Design review of a minibinder against a Chlorobiaceae redoxin domain protein

The starting design is a 64-residue minibinder that lays four strands against loops and helices of its target, a redoxin domain protein from Chlorobiaceae. All structures and binding outcomes here are computed, not measured.

Target: MKKMVFSLKRRVFALLFLGTLAATLFAPTPAAALPLAPEFTAVSLDGKTVASTKLAGKAYIVNFFASWCPPCRAEIPDMVLLQKKYESKGFTFIGVAVNENEPSMRAFITKNGISYPVVMVEERLIKAFSRYIEGGIRAIPTSFVVNSSGRITQVITGGRSKEVFEKIIIDALKKPVTHK

Starting design: MKWIFIAALEYGDFRGQVWKPEDSDKYYYGFKDIKTGDIDIDTAKSLDEAKELFKKFVEEKEAQ

Predicted starting complex, target first:
């Protein structure tokens, strides 16, 4: 008789212990959100305003580059082709010309058929984007990929192929999944 | 083709950068005189040679 009573009490405590664990559901820890792209406003060399507020809902790539940069020059033909292919789908490149002479950059844009907006770098713009790369922007080309939700998904240092950029653009154009 | 950034060079209004394609043993450089817009883009055998070429680019432009 005494042994059965002790065995039953142990089983009852085990079941209550399991039920207690099930009742301590924490709210799921949110995955770290991708960082918001910095707010910015600049005037492109064709005189138009380029602003983060006007890019809301679009995917875009901010490409820090120079006309004297061999890897920049190597990727620009591909970027021009990708601009033409994806601009109607809600994508644009934004070129940020660093360490440049403005008249020579205007000539370079014309010679290379650059159809996406190009702005001359300002200290505010380079400072704003440098937060997202360790050590700041020290190398060109450097690209910041912003998805249609306004979040930076990637920072790319160095030149990349057309195929790599195209995959990045397609991914950046995907609408975020909204769940309840 | 992936490009490897090697060095940045600076002197007054002169800028330079040196890169190396991942699958090449050549060093590529670009130099800029920001003031005039003059550029020099070519290859070098080493980083040390690219640095000497940058110094020469600066000296030639400052002599003018």
């Amino acid at each position: 008789m005494k042994k059965m009573v002790f065995s039953l009490k142990r089983r009852v405590f085990a079941l209550l212990f399991l039920g207690t664990l099930a009742a301590t559901l924490f709210a799921p820890t949110p995955a770290a959100a991708l960082p918001l792209a910095p707010e910015f406003t600049a005037v492109s060399l064709d005189g138009k305003t380029v602003a983060s507020t006007k890019l809301a809902g679009k995917a875009y790539i901010v490409n820090f580059f120079a006309s004297w940069c061999p890897p920049c020059r190597a990727e620009i033909p591909d970027m021009v082709l990708l601009q033409k292919k994806y601009e109607s789908k809600g994508f644009t490149f934004i070129g940020v010309a660093v360490n440049e002479n403005e008249p020579s950059m205007r000539a370079f844009i014309t010679k290379n058929g650059i159809s996406y907006p190009v702005v001359m770098v300002e200290e505010r713009l380079i400072k704003a984007f440098s937060r997202y790369i360790e050590g700041g922007i020290r190398a060109i080309p450097t690209s910041f990929v912003v998805n249609s939700s306004g979040r930076i998904t990637q920072v790319i240092t160095g030149g990349r192929s057309k195929e790599v950029f195209e995959k990045i653009i397609i991914d950046a154009l995907k609408k975020p999944v909204t769940h309840k | 083709m992936k490009w490897i950034f090697i060095a940045a060079l600076e002197y007054g209004d002169f800028r330079g950068q040196v890169w190396k394609p991942e699958d090449s043993d050549k060093y590529y450089y670009g130099f800029k005189d920001i003031k005039t817009g003059d550029i020099d883009i070519d290859t070098a055998k080493s980083l040390d040679e690219a640095k000497e070429l940058f110094k020469k680019f600066v000296e030639e432009k400052e002599a003018q």

Binder side chains cluster around the target's Trp68, Pro70 and Pro71, with flanking contacts to its Asn99–Asn101 and Ala139–Ile140 loop segments. All mutations are in the binder.

1. Lys35 to Val changes a loop residue whose backbone hydrogen-bonds to target Asn101. Predicted affinity is similar, and the starting design remains the current lead. Valine keeps the bond, which needs no particular side chain.

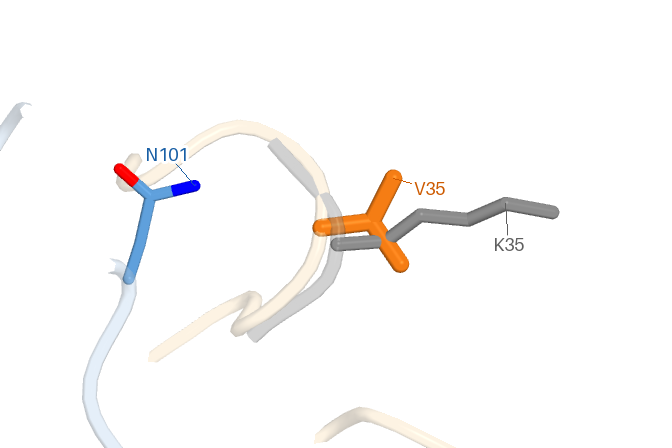
Lys35 to Val beside target Asn101, with the old side chain gray, the new one orange and target residues blue. The close-ups each come from a single predicted structure, whose polar contacts are dashed; some don't hold up in repeat predictions, and the text doesn't count them.

2. Phe5 to Leu alters a first-strand residue resting on target Ala139. The modelled grip loosens sharply. Leucine still reaches Ala139, so the contacts alone do not explain the loss; the broad aromatic face may matter.

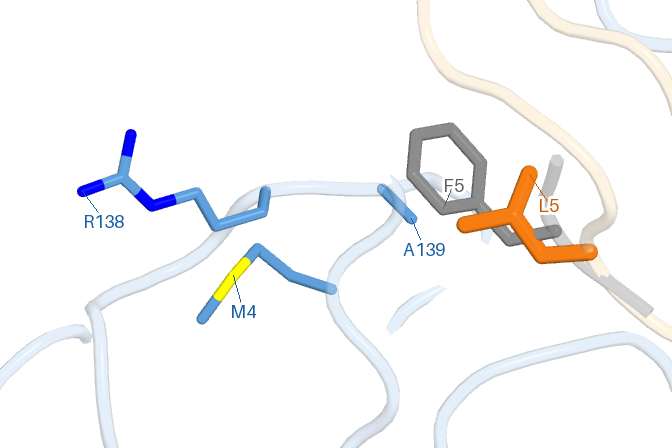
Phe5 to Leu, with target Met4, Arg138 and Ala139.

3. Arg15 to Ile replaces a second-strand residue that touches target Trp68 and hydrogen-bonds to Asn99. This mutant is expected to bind worse. Isoleucine meets both residues but cannot make the bond. The pose shifts and binder Gln17 and Lys32 lose contacts, suggesting that a branched side chain fits poorly.

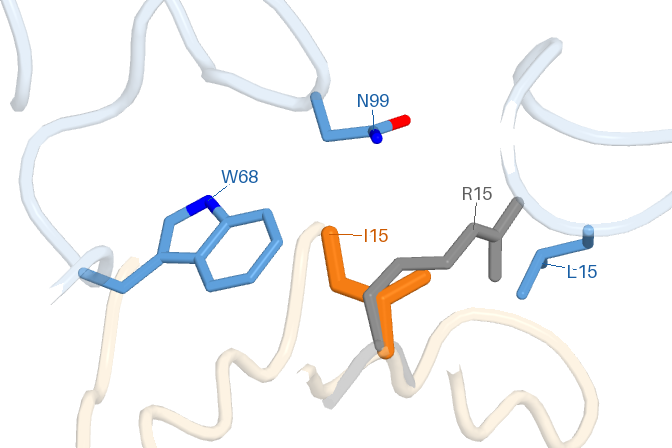
Arg15 to Ile near target Trp68 and Asn99, with the old binder laid onto the new pose.

4. Ile34 to Leu and Ile41 to Leu come together. Loop residue Ile34 touches target Asn99 and bonds through its backbone to Asn101; fourth-strand Ile41 meets target Trp68 and Arg73. According to the prediction, the binder holds the target less well. Leu41 adds target Pro70, but binder residues 34 and 35 both lose their bonds to Asn101. That may be the cost, though neither mutation is tested alone.

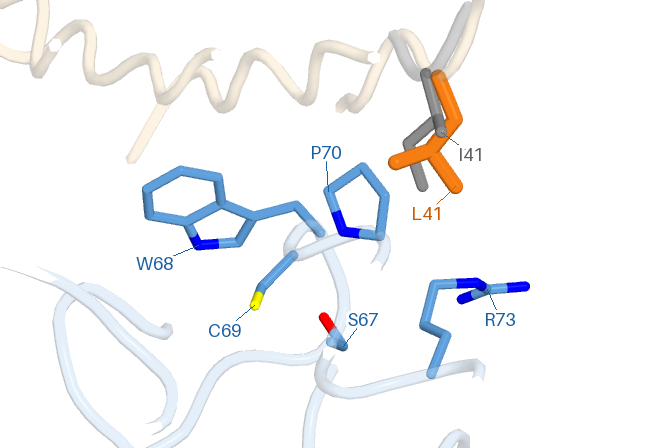
Ile41 to Leu, with target Trp68, Pro70 and Arg73.

5. Trp19 to Met replaces a second-strand ring that spans target Trp68 through Pro71 and hydrogen-bonds to the Ile140 backbone. The computed interaction loses strength against the current lead. Methionine retains only the two prolines, probably because it lacks the indole's breadth and NH donor.

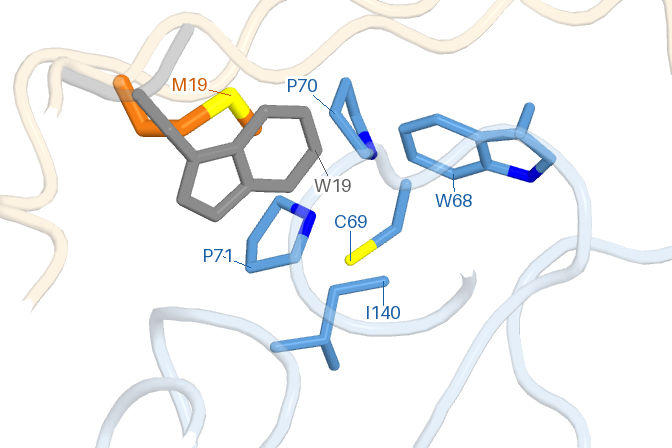
Trp19 to Met, with target Trp68 through Pro71 and Ile140.

6. Arg15 to His revisits the contact with target Trp68 and Asn99. Predicted affinity moves upward, and this mutant becomes the current lead. Histidine touches both without the Asn99 hydrogen bond, while binder Gln17 gains a bond to the backbone of target Arg138. A compact, flat ring may suit this site better than arginine's long chain.

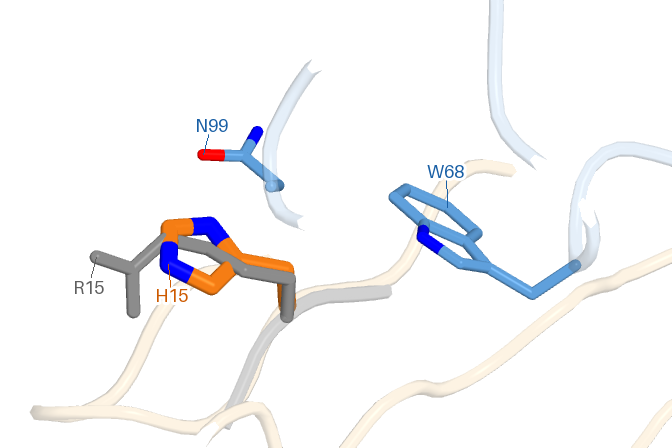
Arg15 to His, with target Trp68 and Asn99.

7. Gly30 to Trp adds bulk where the third strand just grazes target Trp68 and Pro70. Predicted affinity is far lower than the current lead's. No reliable binding arrangement emerges; glycine probably leaves room that the target needs.

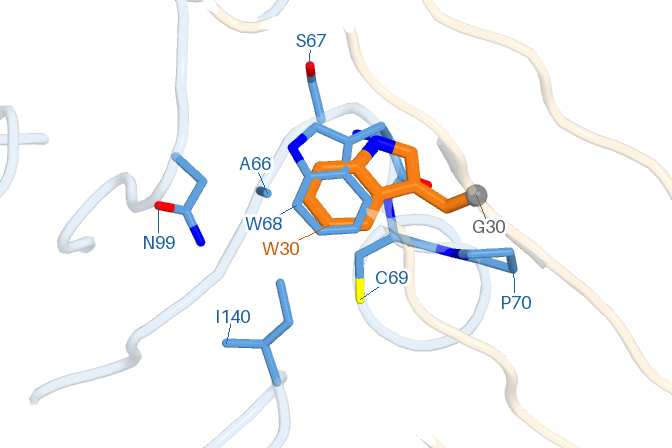
Gly30 to Trp laid onto the earlier design's pose, near target Trp68 and Pro70.

8. Phe5 to Glu puts a charge in place of the ring against target Ala139. The modelled grip becomes much looser. Glutamate keeps that contact, but binder Gln17 loses its bond to target Ile140. With leucine also costly, the position appears to need more than hydrophobicity, plausibly a ring.

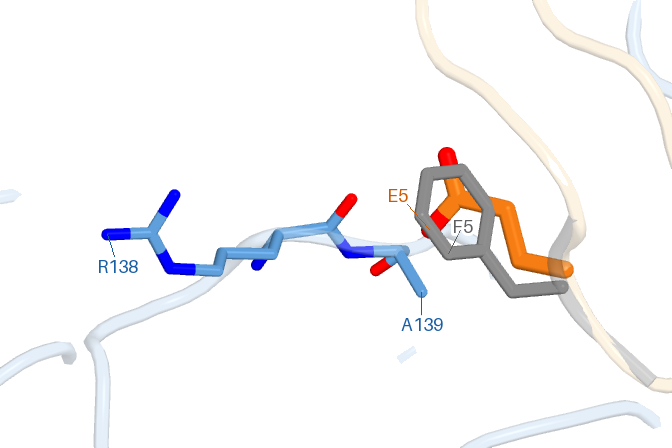
Phe5 to Glu near target Arg138 and Ala139, with the old binder laid onto the new pose.

9. His15 to Phe changes the ring against target Trp68 and Asn99, while Thr36 to Ser trims a loop residue that brushes target Asn101. This mutant is expected to bind better, and both mutations enter the current lead. Phe15 keeps both partners, and Ser36 makes no lasting contact. A more hydrophobic ring beside Trp68 could explain the gain, but the two effects are not separated.

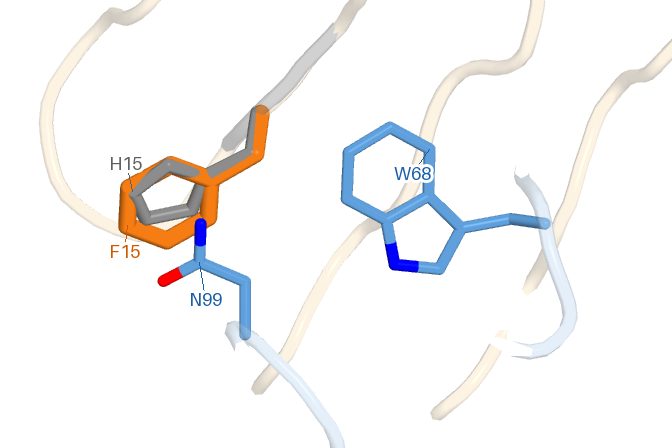
His15 to Phe, with target Trp68 and Asn99.

10. Phe15 to Leu and Tyr28 to Lys remove two rings, the first against target Trp68 and Asn99, the second on the third strand against target Pro70. The prediction makes this binder far worse at holding the target. Both replacements keep those contacts, but binder Gln17 loses its bonds to the target backbone. Either ring may help seat the sheet, or the new charge may be unwelcome.

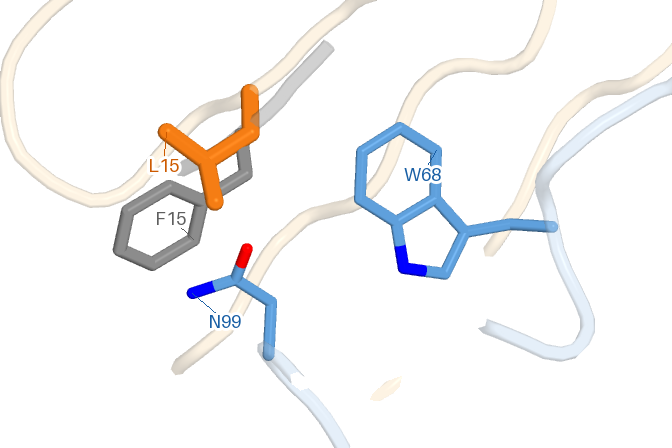
Phe15 to Leu, with target Trp68 and Asn99.

11. Trp19 to Ile removes the indole that now touches target Cys69, Pro70, Pro71 and Ile140 and bonds to the Ile140 backbone. The computed interaction weakens greatly. Like methionine, isoleucine reaches only the prolines, and binder Gln17 loses its bond to target Arg138. Tryptophan's reach and donor again seem important.

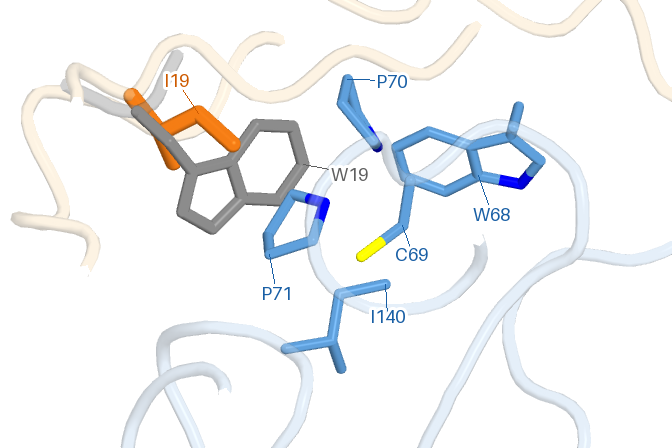
Trp19 to Ile, with target Trp68 through Pro71 and Ile140.

12. Gly16 to Phe enlarges a second-strand position that skims target Trp68, while Trp19 to Leu removes the same indole. Predicted affinity falls steeply. The complex cannot be modelled with confidence. Losing tryptophan probably contributes, and the effect of Phe16 remains unknown.

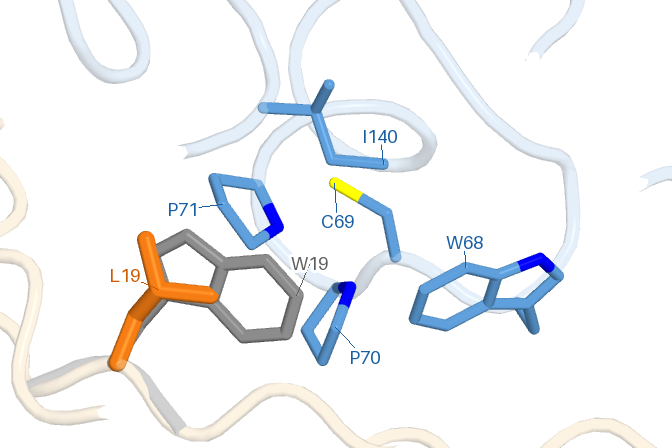
Trp19 to Leu, with target Trp68 through Pro71 and Ile140.

13. Lys32 to Met replaces a third-strand residue that lies against target Trp68 and forms a salt bridge with Glu100. Predicted affinity is higher, making this the current lead. Methionine touches target Trp68 and Asn101, and the backbone of binder Gly37 gains a hydrogen bond to target Ser104. An uncharged chain is probably easier to bury beside Trp68, outweighing the lost bridge.

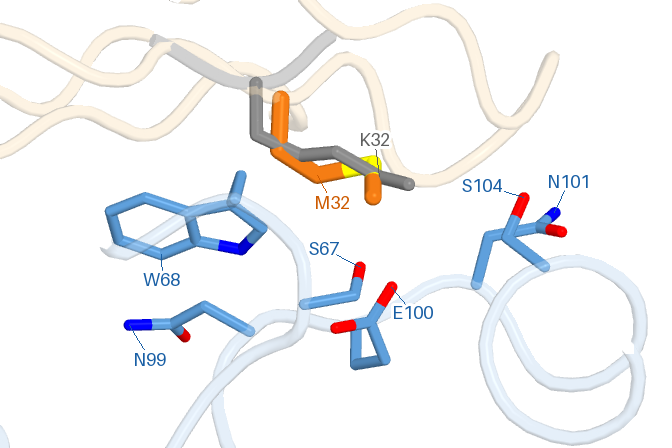
Lys32 to Met, with target Trp68, Glu100, Asn101 and Ser104.

14. Gly37 to His adds a side chain at the fourth-strand position bonded to target Ser104. The modelled grip slackens greatly. Histidine touches and hydrogen-bonds to target Asn101, but the Ser104 bond disappears and binder Met32 loses Asn101. Glycine likely permits a closer approach.

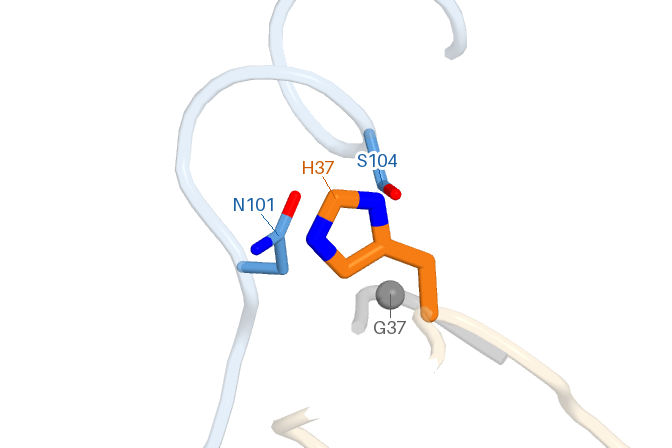
Gly37 to His, with target Asn101 and Ser104.

15. Ile34 to Val shortens the loop residue that touches target Asn99 and Glu100 and bonds to Asn101. This mutant is expected to bind about equally, so the current lead stands. Valine preserves all these contacts, suggesting that the extra methyl group adds little.

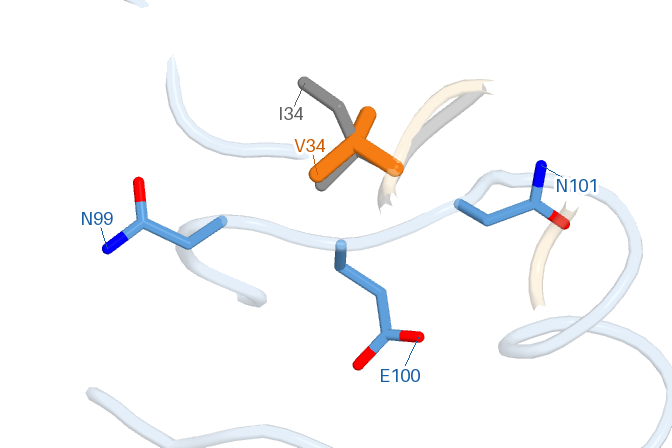
Ile34 to Val, with target Asn99, Glu100 and Asn101.

The best design is mutant 13, which carries Arg15 to Phe, Lys32 to Met and Thr36 to Ser. It is predicted to bind far better than the start, through a confidently modelled interface.

Final design: MKWIFIAALEYGDFFGQVWKPEDSDKYYYGFMDIKSGDIDIDTAKSLDEAKELFKKFVEEKEAQ

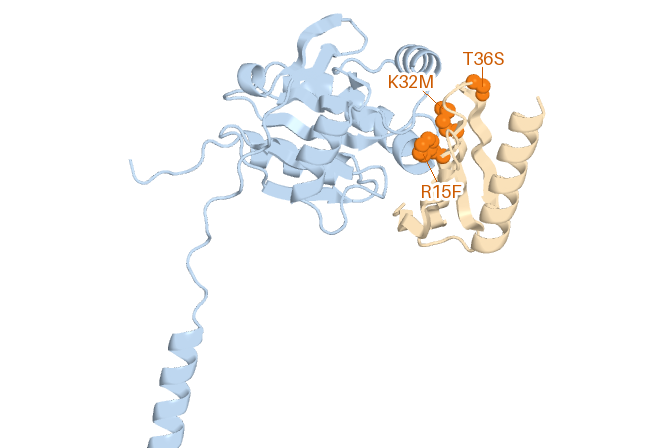
The final complex, with the target pale blue, the binder pale orange and side chains that differ from the start as orange spheres.

The predictions favor a largely hydrophobic cover over target Trp68 and the neighboring prolines, supplied by binder Trp3, Trp19, Met32, Ile39 and Ile41. Hydrogen bonds flank it: binder Gln17 and Trp19 engage the target backbone at Arg138–Ile140, and the binder backbone at 34 and 37 engages target Asn101 and Ser104.

In the binder, they favor tryptophan at 19, aromatic rings at 5 and 15, methionine over lysine at 32, and glycine at 30 and 37, with valine tolerated at 34 or 35. They argue against trading those rings for aliphatic chains, placing an acid at 5, or filling the space left by those glycines with bulky side chains.